The target is an XRE family transcriptional regulator from Streptomycetaceae.

Target sequence: MLWPKAVRDRLKTGGDRELVQSYAHRSACPSTVWADLIAGATDDLFFAGFTSYFLWTQVPALPETLRRKAESGCRVRFLLGDPEGPVTRQREEIEDVALTVSTRIKMTLEQLAKTGEVQGLEARFSAPADAVNHVSLSVFRFDDDALVTPHLARLVGHDSPLMHLRRHGDAGMFSRFAEHAEELWSGGVPIPELSSAASR

Starting minibinder sequence: SRIMRQLREIANAKISGPGRKKALKELVKIIQAVKNADVRFQAFMIMDQNYGESPEAIAELLLAFLKQAAANGDDLDSD

Here is the predicted structure of the unmutated complex.
Amino acid sequence: MLWPKAVRDRLKTGGDRELVQSYAHRSACPSTVWADLIAGATDDLFFAGFTSYFLWTQVPALPETLRRKAESGCRVRFLLGDPEGPVTRQREEIEDVALTVSTRIKMTLEQLAKTGEVQGLEARFSAPADAVNHVSLSVFRFDDDALVTPHLARLVGHDSPLMHLRRHGDAGMFSRFAEHAEELWSGGVPIPELSSAASR
Amino acid sequence: SRIMRQLREIANAKISGPGRKKALKELVKIIQAVKNADVRFQAFMIMDQNYGESPEAIAELLLAFLKQAAANGDDLDSD
Repeated sequence: MLWPKAVRDRLKTGGDRELVQSYAHRSACPSTVWADLIAGATDDLFFAGFTSYFLWTQVPALPETLRRKAESGCRVRFLLGDPEGPVTRQREEIEDVALTVSTRIKMTLEQLAKTGEVQGLEARFSAPADAVNHVSLSVFRFDDDALVTPHLARLVGHDSPLMHLRRHGDAGMFSRFAEHAEELWSGGVPIPELSSAASR
Repeated sequence: SRIMRQLREIANAKISGPGRKKALKELVKIIQAVKNADVRFQAFMIMDQNYGESPEAIAELLLAFLKQAAANGDDLDSD
């Protein structure tokens, strides 16, 4: 009877079974995973990455897709770092790469401007007091799935590990990271220059 | 175009270690002047994918890409 081993493993770990897959670095996560999670979400798309610029490289025609999601009743949120903030400047010195943190944030803002103003799509900058926590951990939510990237010392996000979590209950790993992202959102500042007025 | 002349100047320069950071910042400023948003985005991706290369080599890659974009009729230069 194989039940003793399966039961024993479950009891020994006591564990959170919400880890679907892990990737040694974010770029190892196939673009189809990002595209499928976005396409499948119906209620909540929440992109709480400090820059989130790579999303626009992973999913073709993402601005149109997000517009359609918002129009069909899906809540779409972006929580970004302030491109002019002191944490952004500090992180740029640490990374020392050509495509700076502030430039990557501005690329996302430009793509959001292309998406246009649509009910159900919101964007905020994380509060200055939260910026260190925000830059250190990206959370991307797709209904009950999440992709989470802790940013390792001196690594850019695409070189940092990524965990795919799926909600199994109310007190698991998914909920912990989703609650973290919600806390950062609650303190965030709406982006008035999100070009909705400028693009009109 | 002004953008292509600026890129050619960097591509032809002899840039040593201390000048690297300044040259990379100049490349970003040049790309920020590209008018077409999709072309500008792809140009920044080229820089990101090649961040370990010399600024001269990155400028050559950007020049080749923007020549293709201009041939496709994309607006590169505001002037």

All structures here are modelled, and every effect on binding is a prediction from scoring them, not a measurement.

## Positions 40 and 48

In the binder's third helix, R40 forms a salt bridge with target E110, while D48 hydrogen-bonds to target Y53 and touches L99. What does R40Y+D48F do?

The mutant is inferior to the start by the score and has no reliable pose. Aromatic rings cannot supply the original charges, which may be the cost.

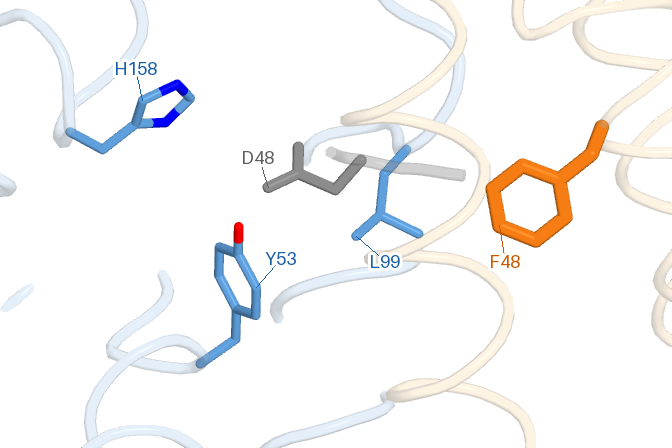
D48F, overlaid on the earlier pose near target Y53, L99 and H158, with the old side chain gray, the new one orange and target residues blue. In every panel, a dashed line is a polar contact in that particular model; the description keeps to bonds found in a majority of the models.

## Positions 37 and 38

On the same helix, A37 grazes target E110 and D38 pairs with target K114. How does A37K+D38Y fare?

The modelled interaction gets weaker, so the start stands. The binder's placement is too uncertain to show whether K37 reaches E110, but losing the acid opposite K114 is a plausible penalty.

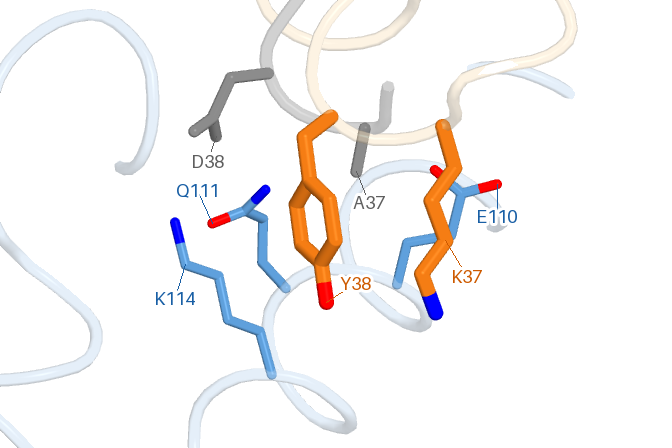
A37K+D38Y beside target E110, Q111 and K114.

## Positions 44 and 48

Binder F44 lies against target L99, T103 and M107, one turn from D48 and its bond to target Y53. What follows from F44I+D48K?

By the score it is inferior, and it is set aside. No dependable pose emerges. Isoleucine covers less surface than a ring and lysine reverses a charge, so either could be responsible.

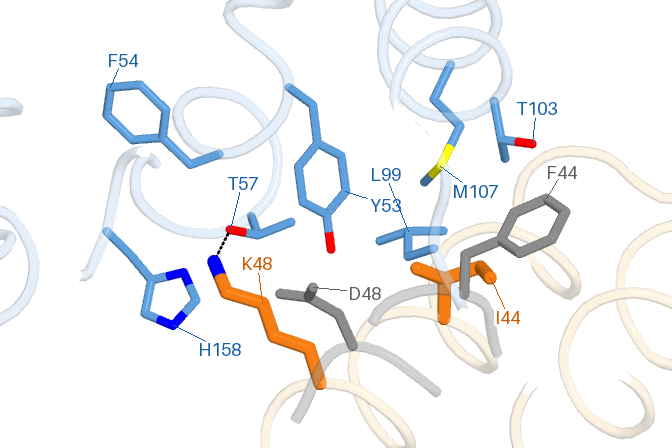
F44I+D48K with nearby target residues, including Y53, L99, T103 and M107.

## Two aspartates

Suppose the binder's acids facing target K114 and Y53 both turn aromatic. Where does D38Y+D48W rank?

It is inferior by the score, leaving the start as the best design so far. Its contacts cannot be assigned with confidence, though the result suggests that bulk is a poor replacement for at least one of these polar links.

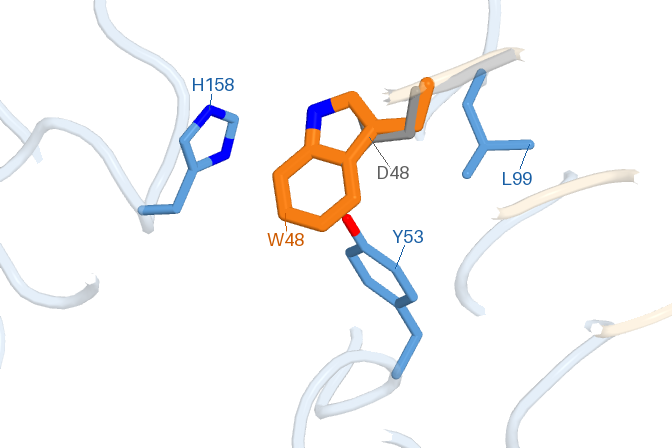
D48W, overlaid on the earlier pose near target Y53, L99 and H158.

## Positions 25 and 51

K25, in the binder's second helix, has no steady partner, and the loop residue Y51 rests on target V97. What happens with K25E+Y51M?

The modelled interaction gets much stronger, and both substitutions are carried forward. E25 meets target A98, while M51 only brushes V97 and T100. The binder shifts, bringing V28 and K29 onto target L99 and R40 onto target M107. It gives up the contacts of L24, F44 and D48 with target A98, L99 and Y53, respectively. The new seating may explain the gain, but this mutant cannot divide the credit.

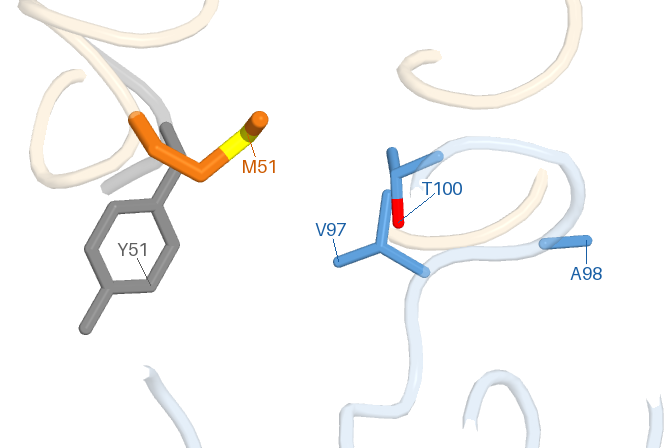
Y51M beside target V97, A98 and T100.

## Positions 40 and 41

Binder R40 now touches target M107 as well as E110, and F41 nestles among target Y53, W56, T57, M107 and Q111. What should we expect of R40H+F41M?

This mutant is far inferior by the score and is dropped. It cannot be placed reliably. Histidine is probably too short and too seldom charged to keep the salt bridge, and methionine lacks the ring's broad face.

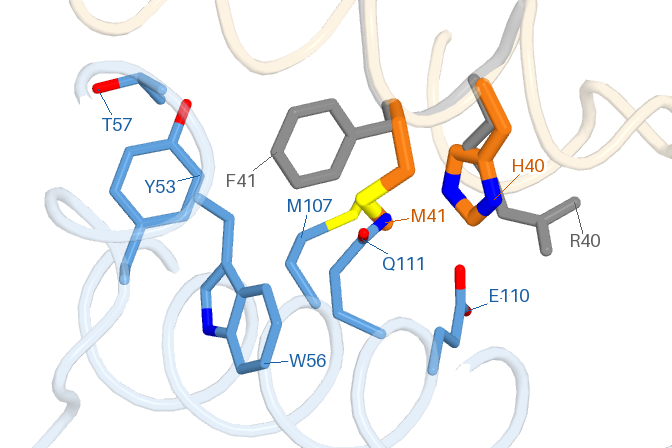
R40H+F41M, overlaid on the earlier pose among target Y53, W56, T57, M107, E110 and Q111.

## Position 45

M45, on the binder's third helix, leans on target T57. Does M45K make a difference?

It does: the mutant is superior by the score and becomes the best design so far. K45 still leans on T57, so the contacts do not explain the gain. Perhaps lysine keeps the packing while offering water a charged tip.

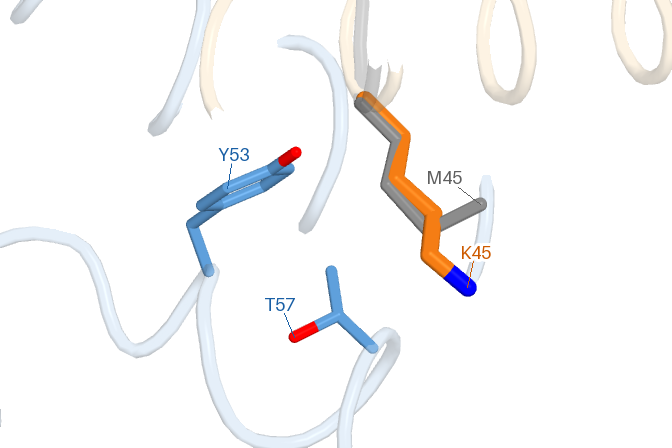
M45K beside target Y53 and T57.

## Positions 25 and 32

In the binder's second helix, E25 touches target A98 and hydrogen-bonds to its backbone, while Q32 hydrogen-bonds to target T103. What comes of E25K+Q32R?

The modelled interaction gets much weaker, and neither substitution is kept. K25 stays on A98 and gains a salt bridge with target D96, but R32 sits near the like charge of target K106. The pose shifts, taking binder L24 off target V97 and binder V28 and K29 off target L99. Those losses may outweigh the new salt bridge.

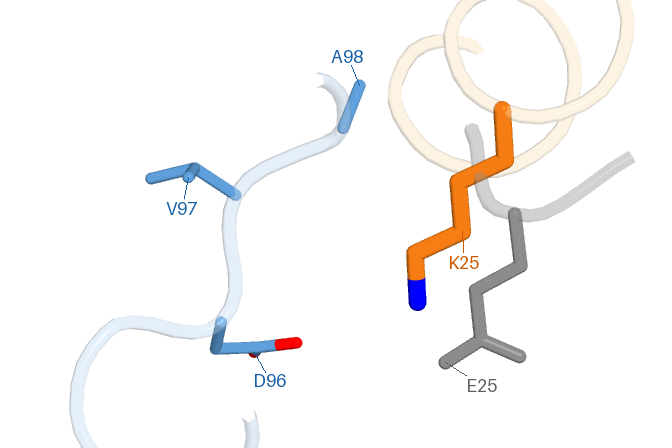
E25K beside target D96, V97 and A98.

## Positions 27 and 47

Neither L27 in the binder's second helix nor M47 in its third has a steady target contact. Will L27M+M47F matter?

Yes, the modelled interaction gets stronger, and both join the best design so far. M27 still has no steady partner, F47 skims target V97 and T100, and binder V28 gains contact with target T103. Such light contacts explain little, although the pair may adjust how the two helices sit together.

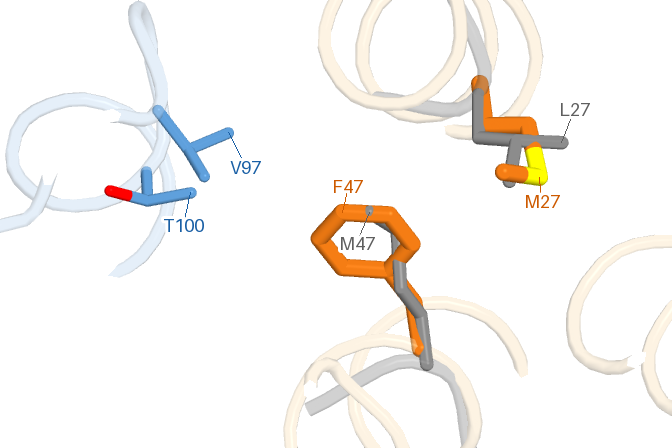
L27M+M47F with target V97 and T100.

## Positions 45 and 71

Binder K45 rests on target T57, while A71, in the fourth helix, makes no lasting contact. How does K45M+A71D compare?

It is inferior by the score, so K45 and A71 stay. M45 touches T57 too, and D71 finds no partner, leaving no explanation in the contacts. The result agrees with the earlier preference for lysine at 45, though A71D may contribute.

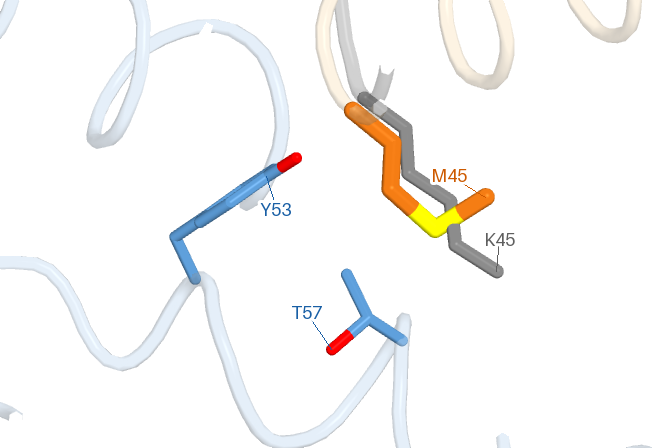
K45M beside target Y53 and T57.

## Positions 24 and 44

Binder L24 touches target V97, and F44 is surrounded by target Y53, T103, R104 and M107. What is the effect of L24V+F44Y?

The modelled interaction gets far weaker, and the pair is discarded. V24 only grazes target A98, while Y44 lies on L99, T103 and M107. In the shifted pose, binder D48 regains its bond to target Y53, but V28 and K29 leave target L99. A shorter side chain at 24 or a hard-to-bury hydroxyl at 44 could each unseat the binder.

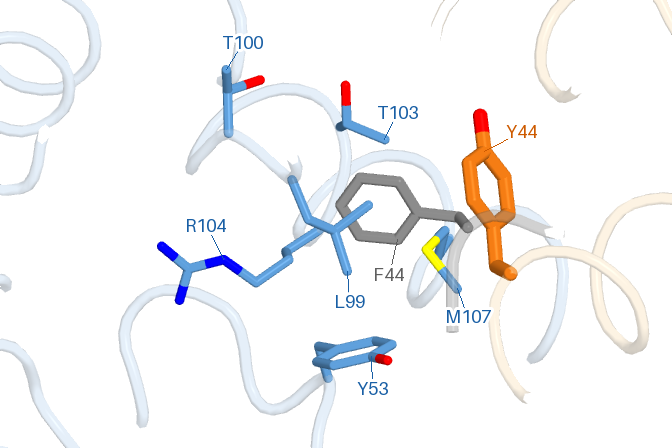
F44Y among target Y53, L99, T100, T103, R104 and M107.

## Position 32

Binder Q32 hydrogen-bonds to target T103. What does Q32R do by itself?

The score is about level, and Q32 is retained. R32 keeps the bond and lies against target K106, where added packing may offset charge repulsion.

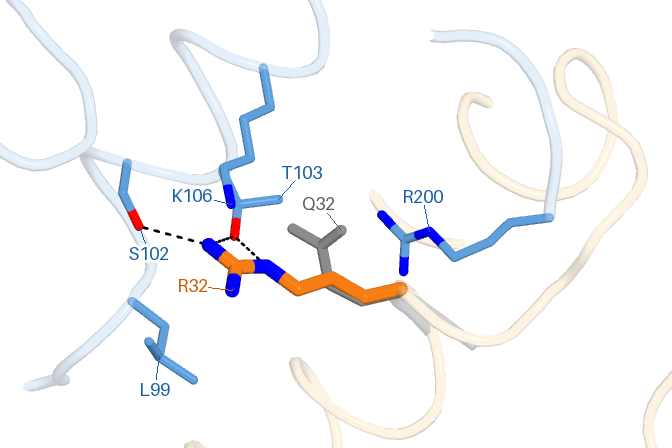
Q32R near target L99, S102, T103, K106 and R200.

## Positions 40 and 44

Binder R40 and F44 both touch target M107, with R40 also bridging to E110 and F44 reaching Y53, T103 and R104. How does R40V+F44V rank?

By the score it is far inferior, so both originals remain. There is no trustworthy pose, but valine is presumably too small to cover this surface, and it cannot form a salt bridge.

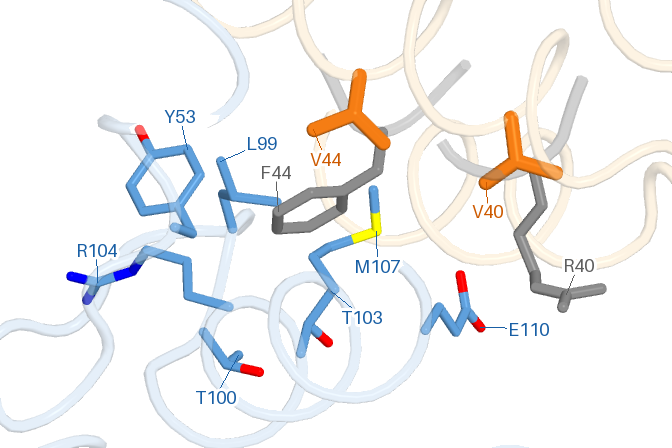
R40V+F44V with target residues including Y53, T103, R104, M107 and E110.

## Position 47

Binder F47 makes only glancing contact with target V97 and T100. What, then, of F47Q?

The modelled interaction gets much weaker, and F47 stays. The mutant's placement is uncertain, and the old contacts hardly account for so large an effect. Since methionine also supports a pose here, a nonpolar side chain may help hold the binding face in shape.

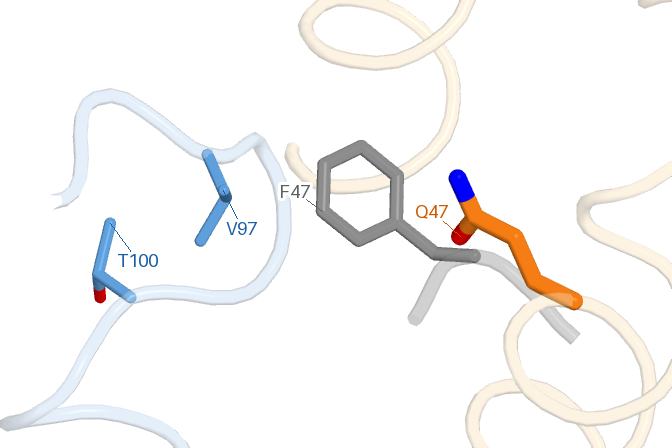
F47Q beside target V97 and T100.

## Position 25

Binder E25 sits against target A98. What does E25K do alone?

The mutant is far inferior by the score, so E25 is kept. K25 still touches A98, but the binder shifts: L24 leaves target V97, and V28 trades target L99 and T103 for A98. Binder F44 and D48 recover their starting contacts with target L99 and Y53, respectively. Glutamate thus seems to favor the newer seating, and position 25 probably drove much of the change in both earlier pairs that altered it.

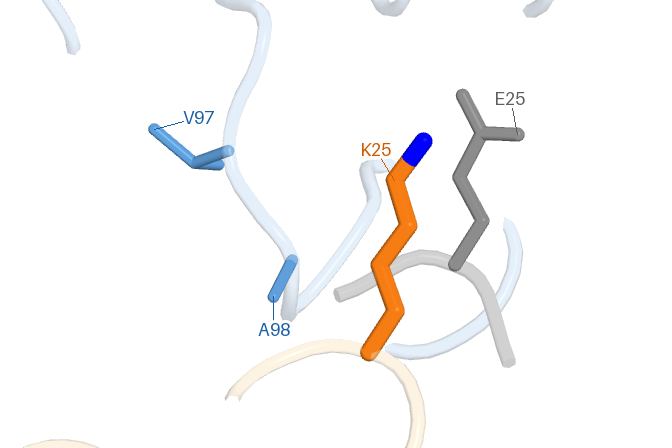
E25K beside target V97 and A98.

## What the target wants

The best design overall carries K25E+L27M+M45K+M47F+Y51M. It is far superior to the start by the score, and its interface is confidently predicted.

Final sequence: SRIMRQLREIANAKISGPGRKKALEEMVKIIQAVKNADVRFQAFKIFDQNMGESPEAIAELLLAFLKQAAANGDDLDSD

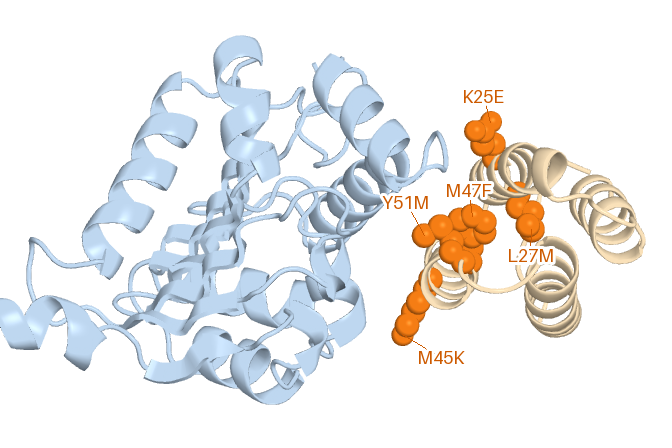
The whole final complex, with the target pale blue, the binder pale orange and side chains that differ from the start as orange spheres.

The predictions favor an aromatic center, with binder F41 and F44 covering the target's helical surface around Y53 and M107. Complementary charges surround it: binder K21, D38, R40 and D48 pair with target D96, K114, E110 and R104, respectively. Where these positions were changed, it was always in double mutants, so their individual weights are uncertain.

Along the target loop from V97 to L99, the favored pose uses nonpolar binder L24, V28 and M51 together with E25 and K29. Single substitutions favor glutamate over lysine at 25, lysine over methionine at 45 and phenylalanine over glutamine at 47, while either glutamine or arginine at 32 can bond to target T103.

The predictions argue against shrinking the central side chains, swapping the charged partners for aromatic rings, and any change that draws the binder's second helix off target L99.